# Mutating a nanobody against an MmcQ/YjbR family protein

The target was a bacterial DNA-binding protein of the MmcQ/YjbR family. Its site was a largely helical surface that combined hydrophobic and acidic side chains.

Target sequence: MADADMLRSLALSLEGASEAPHFDRAAFKVRRIFATLAADGLTANFKFAPDEQQFKCEMLPHAFSPVQNAWGRQGWTTAVLSELEEADLRDALETAWRHALPGRRRT

Starting nanobody sequence: QVQLQESGGGLVQPGGSLRLSCAASGFISDETVMSWVRQAPGEGREWVSRIVVYNDRTYYADSVKGRFTIARDNVKNTLYLLMDSLKSDDTAVYYCARLTLNPETSRSHRYWGQGTQVTVSS

Backbone model:
């Protein structure tokens, strides 16, 4: 199952990714922040497209839920790390990272 | 282009078993969740089971855990629901559903079958 150390390791393995503090969370960024890690290390937030958020929440309904505000309606999604296997965490990070890449045209 | 066709419903006594099938046409990508959803008379739709295509991981509603098994045959493009120890509360129309995410556009599409009736009565 996933945890904060695994998240940090996988996030920083993505091309161009770096870690910096963001308020009380750790943030992972290429051009824009694509993921954050809660201070207690138990949850993380990922930026997905809204349809990707729907897909993840249906695929893993115990692990993913939309952030409960306007950010959630924009695609920010909370994951309970202990409910994820490594493959699910890697997929979530890669999905969010892809949307944060520079110069990408939306379709 | 994508079509879903359920079969295998019928009348069964409590404690009985049924196998539902859902034939899917067209390509099924790894970015797909297939599911069974049921609707009892006068009620909303209730998800029953899901299977994630890329790793075959399965999920079940608490009401059916231990009694129902979802399975997929990727050669035949067929989704199954094996139902054991059926109860009167399982009486419903059972729908096959597919949610597919297109990773290039980041858009998802949901497809539904027509449904098959399962009736559990003594």
């Amino acid at each position: 199952m996933a945890d904060a150390d695994m998240l940090r390791s996988l996030a920083l393995s993505l091309e161009g990714a770096s870690e910096a503090p963001h308020f009380d969370r750790a943030a992972f960024k290429v051009r824009r922040i694509f993921a954050t890690l809660a201070a207690d290390g138990l949850t993380a937030n990922f930026k997905f497209a809204p349809d990707e958020q729907q897909f993840k929440c249906e695929m893993l309904p115990h692990a993913f839920s939309p952030v409960q505000n306007a950010w959630g309606r924009q695609g920010w999604t909370t994951a309970v790390l202990s409910e994820l296997e490594e493959a699910d965490l890697r997929d979530a990070l890669e999905t969010a990272w892809r949307h944060a890449l520079p110069g990408r045209r939306r379709t | 282009q994508v079509q879903l066709q359920e079969s295998g419903g019928g009348l069964v006594q409590p404690g009985g078993s049924l196998r539902l099938s859902c034939a899917a046409s067209g390509f099924i990508s790894d970015e797909t969740v297939m599911s069974w959803v049921r609707q009892a008379p006068g009620e909303g739709r209730e998800w029953v089971s899901r299977i994630v295509v890329y790793n075959d991981r399965t999920y079940y509603a608490d009401s059916v855990k231990g009694r129902f098994t979802i399975a997929r045959d990727n050669v035949k493009n067929t989704l199954y629901l094996l139902m054991d120890s059926l109860k009167s509360d399982d009486t419903a129309v059972y729908y096959c559903a597919r949610l597919t995410l297109n990773p290039e556009t980041s858009r998802s599409h949901r497809y539904w079958g027509q449904g098959t009736q399962v009736t559990v009565s003594s």

All structures and outcomes described here were computed, and none was tested by experiment.

Initially, binder residues Val33, Val52, Tyr59, Leu99 and Leu101 covered the target's hydrophobic patch of Phe55, Met59 and Leu60. Binder Arg57 and Arg110 formed salt bridges with target Glu85 and Glu58, respectively. Each round mutated the best design so far, called the template, and was judged against it.

1. With R50K, the predicted association with the target deteriorated. In the binder's CDR2 loop, Arg50 had hydrogen-bonded to the backbone of target Glu58, whereas the lysine variant could not be placed reliably. Since lysine kept the charge, arginine's reach or hydrogen-bonding geometry probably mattered.

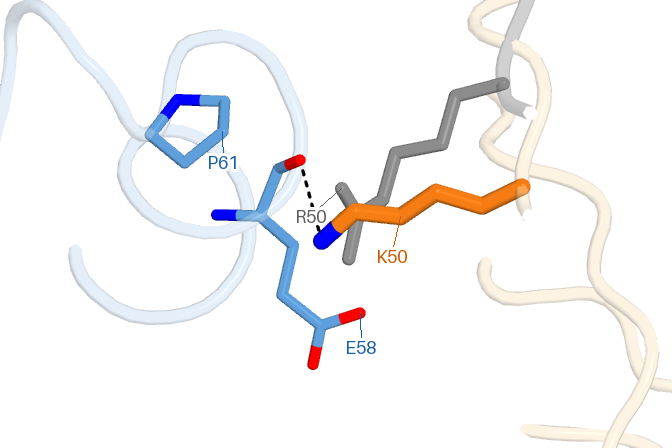
R50K beside target Glu58 and Pro61, with the old side chain gray, the new one orange and target residues blue. The close-ups each come from a single predicted structure, whose polar contacts are dashed; only those that persist from model to model count as bonds in the text.

2. For Y54M/E104L/S106I, the forecast was essentially unchanged binding. Binder position 54 lost its hydrogen bond to target Asp88, and position 106 lost those to target Glu52 and His99, though it still lay against Glu52. Binder position 104 had no lasting contact before or after. New contacts from binder Tyr59 and Leu99 may have compensated. The template was retained.

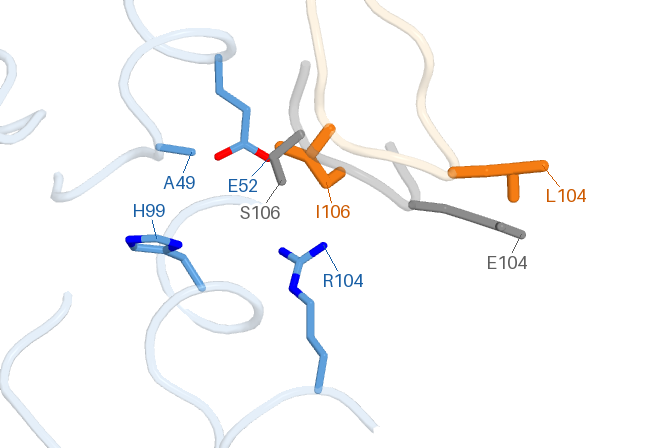
S106I and E104L with target Ala49, Glu52, His99 and Arg104.

3. With L101I/S108K applied, modelled binding was reduced. In CDR3, Leu101 had rested on target Glu52 and Phe55, while binder Ser108 had hydrogen-bonded to target Asp51 and Gln54. No dependable complex emerged, and neither mutation could be blamed separately.

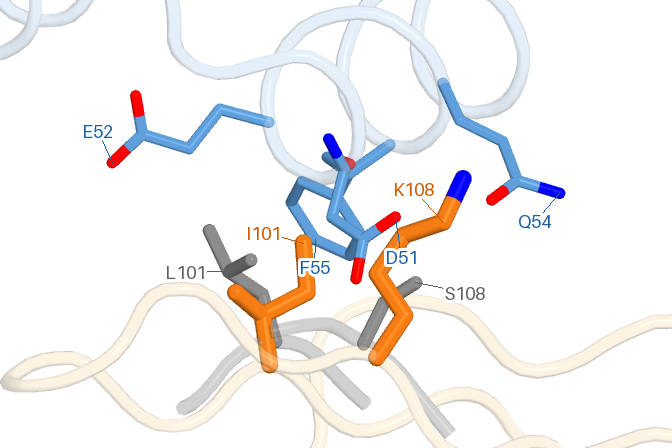
S108K and L101I overlaid on the template's pose, with target Asp51, Glu52, Gln54 and Phe55.

4. With L101M, the computed association weakened. Leucine's packing against target Glu52 and Phe55 gave way to an uncertain binding arrangement. Methionine is also hydrophobic, which suggested that leucine's particular shape suited this surface.

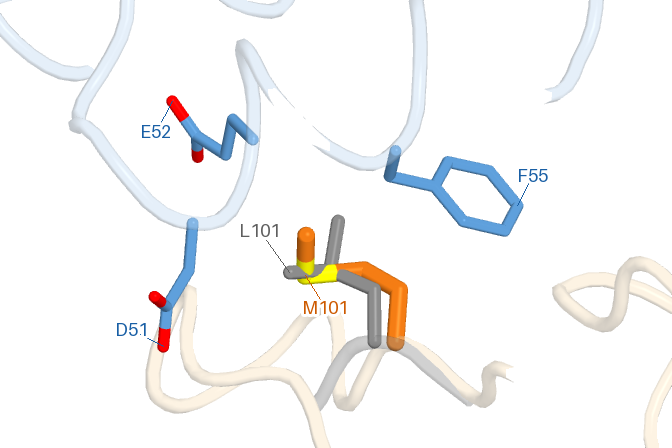
L101M with target Asp51, Glu52 and Phe55.

5. For V33I/R50T/E104N, the prediction was poorer binding. Val33 in CDR1 had contacted target Phe55 and Met59, but the variant had no trustworthy placement. Losing binder Arg50 and its hydrogen bond was a plausible cause, given round 1.

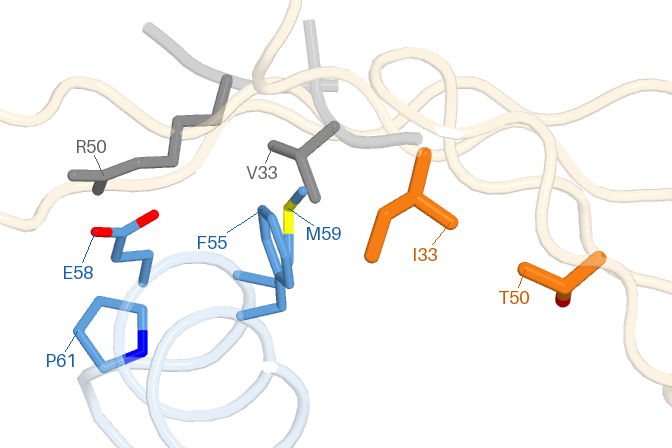
V33I and R50T with target Phe55, Glu58, Met59 and Pro61.

6. With T32F/L101N applied, binding was expected to fall. Binder Thr32 had only grazed target Phe55, whereas binder Leu101 had packed against it. The new contacts were uncertain, but polar asparagine was probably a poor partner for that aromatic ring.

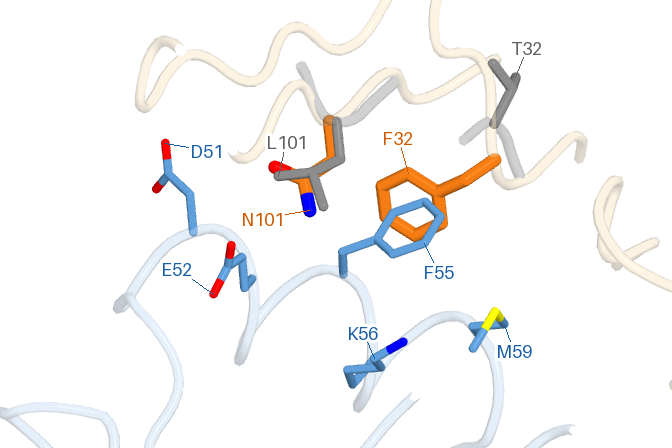
L101N and T32F overlaid on the template's pose, with target Asp51, Glu52, Phe55, Lys56 and Met59.

7. With R50G/V52S/L101T, the modelled association deteriorated. The original side chains had engaged target Glu58, Met59, Glu52 and Phe55. All three replacements were smaller, presumably sacrificing both hydrogen bonding and packing, and no convincing complex resulted.

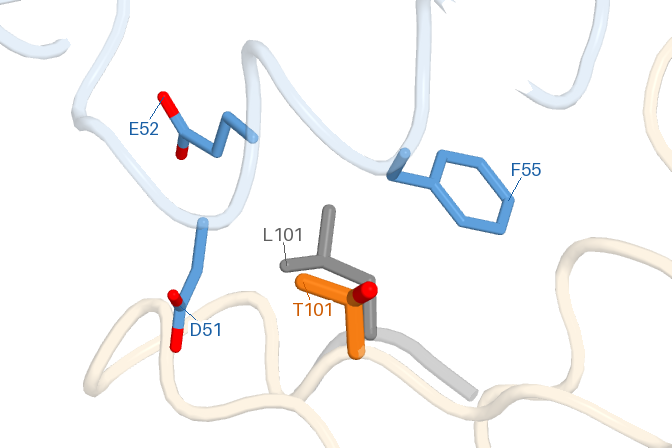
L101T overlaid on the template's pose, with target Asp51, Glu52 and Phe55.

8. For R110S, the computed verdict was worse binding. Arg110 in CDR3 had formed a salt bridge with target Glu58, which short, neutral serine could not reproduce. The binder's placement became doubtful, suggesting that this charge pair helped anchor it.

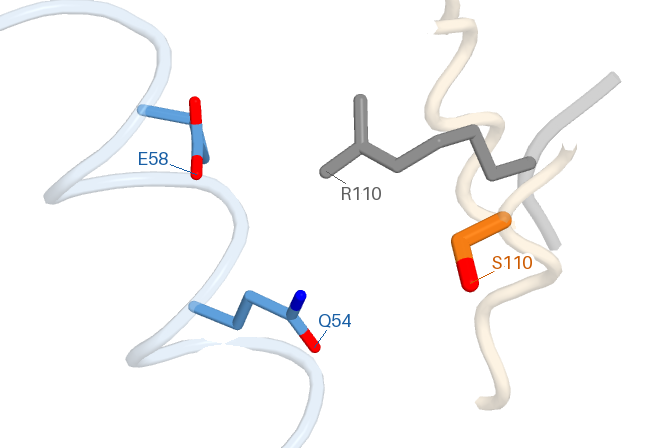
R110S with target Gln54 and Glu58.

9. With N55R applied, predicted binding was greatly enhanced. Asn55 in CDR2 had made no persistent contact, but arginine formed a salt bridge with target Glu85. Binder Arg50 also gained a hydrogen bond to the backbone of target Met59. A long, positive side chain apparently reached an acidic region that asparagine had left unused. This variant became the template.

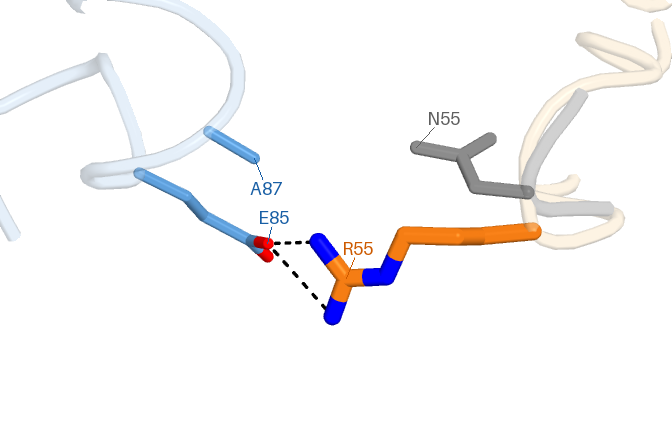
N55R with target Glu85 and Ala87.

10. With L101Y/R110I, the predicted association deteriorated sharply. Isoleucine could not preserve the salt bridge to target Glu58, and tyrosine may have crowded target Glu52 and Phe55, where leucine had fitted. The variant's own contacts could not be established.

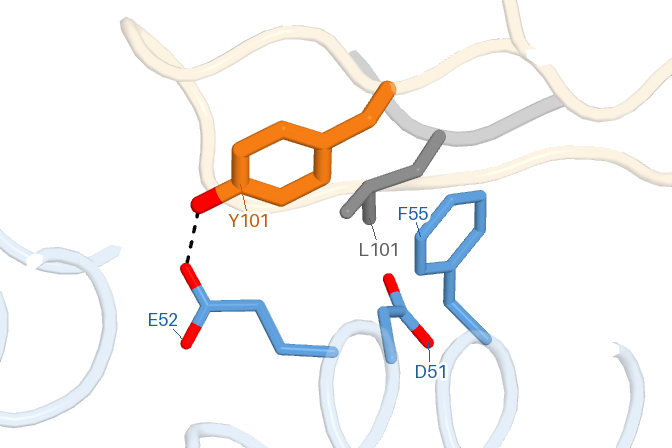
L101Y with target Asp51, Glu52 and Phe55.

11. For V52M/R110N, the forecast was much worse binding. Binder Val52 had lain against target Met59, and binder Arg110 had paired with target Glu58. No reliable arrangement remained. The lost charge probably contributed, although methionine's extra length may also have hurt.

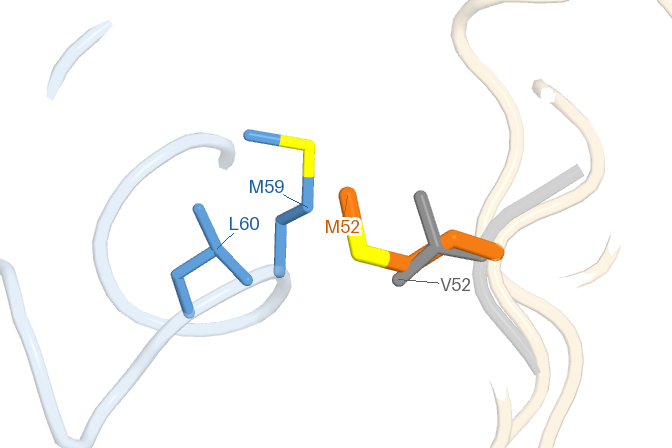
V52M overlaid on the template's pose, with target Met59 and Leu60.

12. With E31Y/V33I/Y54H applied, modelled binding was enhanced. Binder Ile33 kept valine's contacts with target Phe55 and Met59 and added Glu58. Binder Tyr54 had by now no stable contact, whereas histidine packed against target Phe55. Binder Tyr31, like the glutamate before it, only brushed the target. Meanwhile, target Asp88 exchanged its salt bridge with binder Arg57 for one with Arg55. Fuller packing and less negative charge near an acidic surface may both have helped, but no mutation was tested alone. All three entered the template.

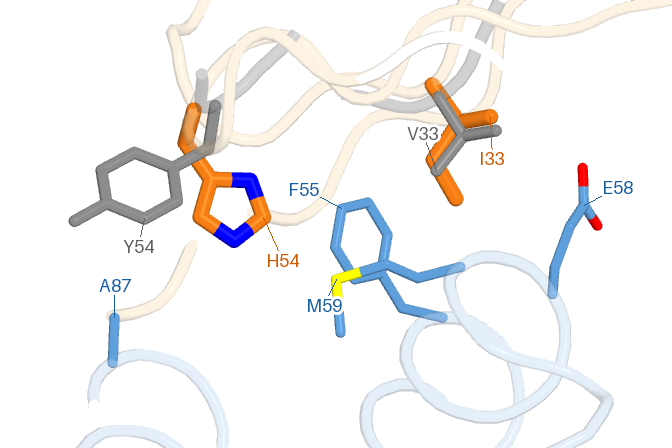
V33I and Y54H with target Phe55, Glu58, Met59 and Ala87.

13. With T32Q/P103G/R110S, the computed association fell steeply. Binder Thr32 and Pro103 had offered little direct contact, and the variant could not be positioned with confidence. R110S, harmful by itself in round 8, again removed the partner of target Glu58, while glycine may have loosened CDR3.

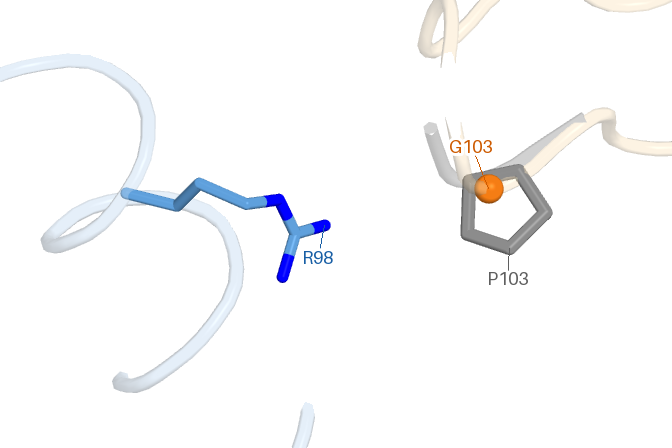
P103G overlaid on the template's pose, with target Arg98.

14. For S106G/S108A, the prediction was better binding. Binder Ser106 had hydrogen-bonded to target Glu52, which glycine merely skimmed. Binder Ala108 lost serine's hydrogen bond to target Gln54 but kept its packing and backbone hydrogen bond with target Asp51. Binder Tyr31 now settled against target Phe55. The lost bonds did not explain the gain, although smaller residues may have let the binder seat better. Both mutations were carried forward.

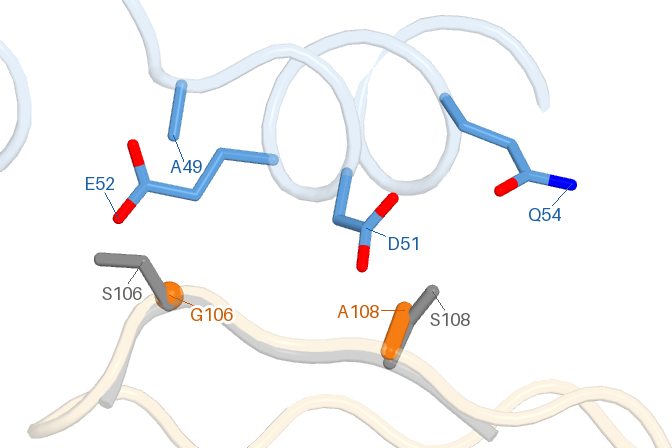
S106G and S108A with target Ala49, Asp51, Glu52 and Gln54.

15. With V52M/G106R applied, expected binding was greatly reduced. Binder Met52 still touched target Met59, and binder Arg106 gained packing, a salt bridge with target Glu52 and a hydrogen bond to the backbone of target Arg98. However, binder Arg50 lost its contacts with target Met59 and Pro61, and binder His54 left target Phe55. The larger residues may have won peripheral contacts by disturbing central ones.

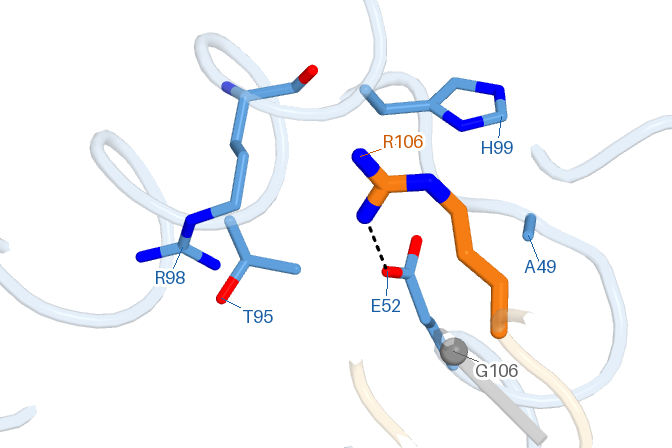
G106R with target Ala49, Glu52, Thr95, Arg98 and His99.

16. With I33M/Y59L, the modelled association deteriorated severely. Binder Met33 retained isoleucine's partners, but Leu59 in CDR2 lost tyrosine's packing against target Leu60 and made only glancing contacts. Binder Arg50 and Leu99 also lost interactions. The aromatic ring may have supported this edge of the interface, though its role was not isolated.

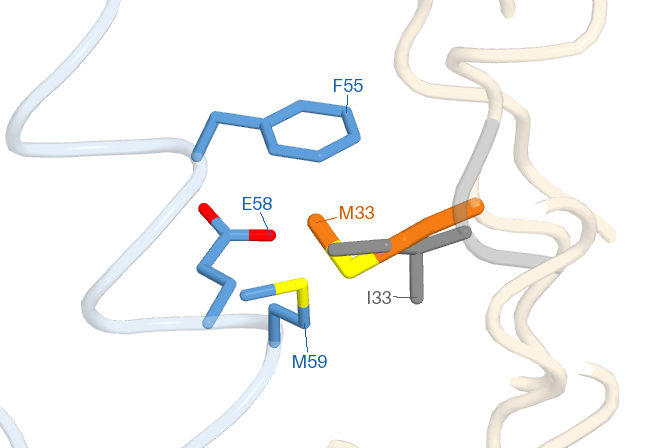
I33M with target Phe55, Glu58 and Met59.

17. For R110H, the computed verdict was weaker binding. The salt bridge with target Glu58 gave way to faint contact with target Gln54 and Glu58. Histidine is shorter and mostly uncharged, so this position probably needed both reach and positive charge.

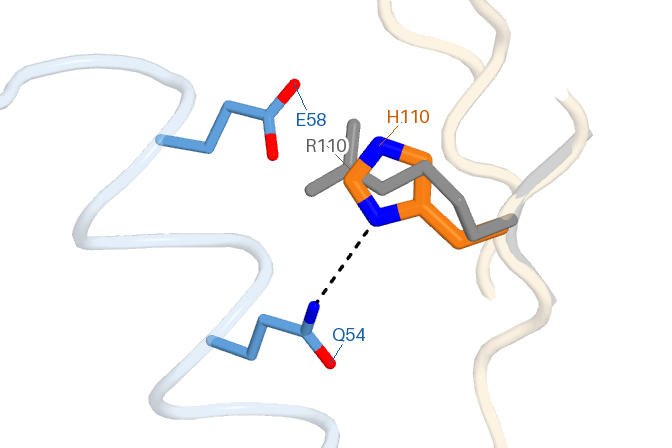
R110H with target Gln54 and Glu58.

18. With R55I/Y59L/G106W applied, predicted binding was much reduced. Binder position 55 traded salt bridges with target Glu85 and Asp88 for contact with target Met59, and binder position 59 again left target Leu60. Binder Trp106 lay against target Glu52 and Arg98, and binder Arg57 recovered target Asp88, but these gains apparently could not offset the losses.

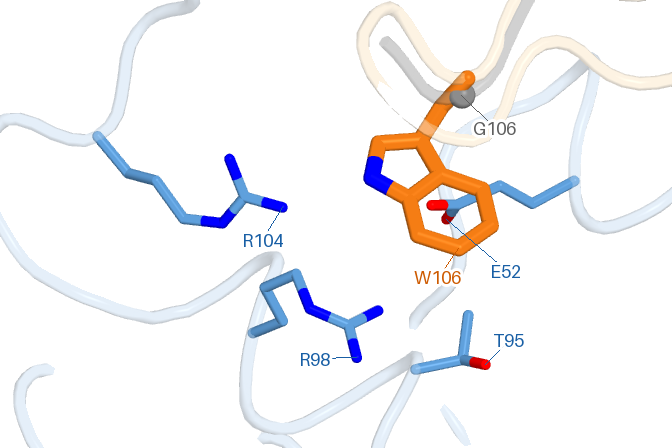
G106W with target Glu52, Thr95, Arg98 and Arg104.

19. With V52L/R55K, the computed association weakened greatly. Binder Lys55 kept the salt bridge with target Asp88 but not Glu85. Binder Leu52 reached target Phe55 as well as Met59, while binder Tyr31 and His54 lost their packing against that ring. Leucine may have displaced its neighbours, and lysine may have been less able to span both carboxylates.

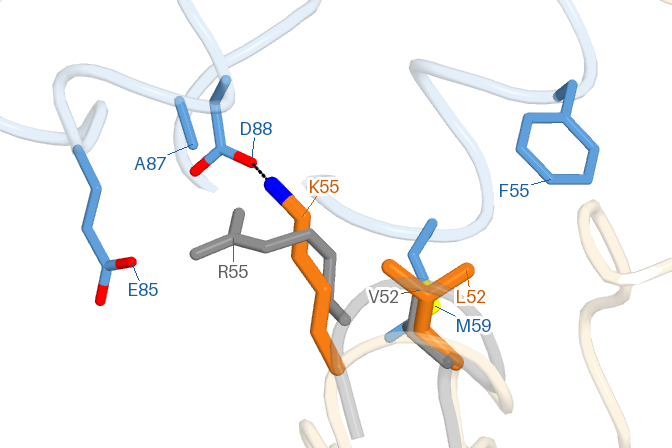
R55K and V52L with target Phe55, Met59, Glu85, Ala87 and Asp88.

The best design was the template from round 14, carrying E31Y/V33I/Y54H/N55R/S106G/S108A. It was predicted to bind far better than the starting nanobody, with a confidently modelled interface.

Final nanobody sequence: QVQLQESGGGLVQPGGSLRLSCAASGFISDYTIMSWVRQAPGEGREWVSRIVVHRDRTYYADSVKGRFTIARDNVKNTLYLLMDSLKSDDTAVYYCARLTLNPETGRAHRYWGQGTQVTVSS

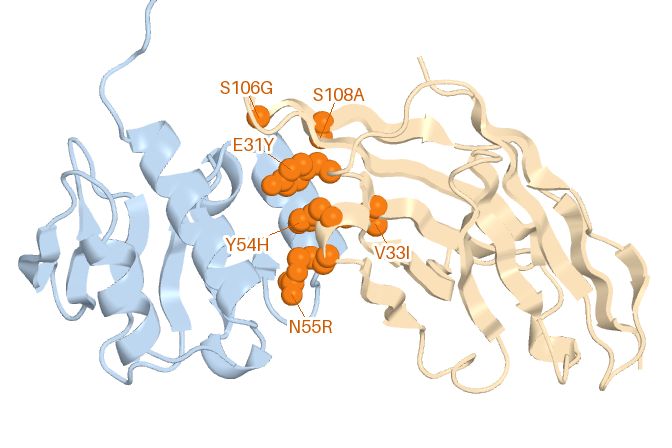
The final complex, with the target pale blue, the binder pale orange and the mutated side chains as orange spheres.

Overall, the predictions favored a closely fitted cover for target Phe55, Met59 and Leu60. The binder supplied it with branched hydrophobic side chains at Ile33, Val52, Leu99 and Leu101, and rings at Tyr31, His54 and Tyr59. Around this patch they favored arginine on the binder: Arg55 against target Glu85 and Asp88, Arg110 against target Glu58, and Arg50 against the target backbone. Binder Arg57 and Arg107 added salt bridges to target Glu85 and Asp51, respectively, while small residues at binder positions 106 and 108 suited the surface near target Asp51 and Glu52.

The predictions argued against replacing binder Arg50, Leu101 or Arg110, even with similar residues. Enlarging binder Val52 or Gly106, or replacing Arg55 or Tyr59, also appeared unfavorable, although those mutations were seen only in combinations. Added contacts did not improve predicted binding when they came at the expense of the fit around the hydrophobic patch.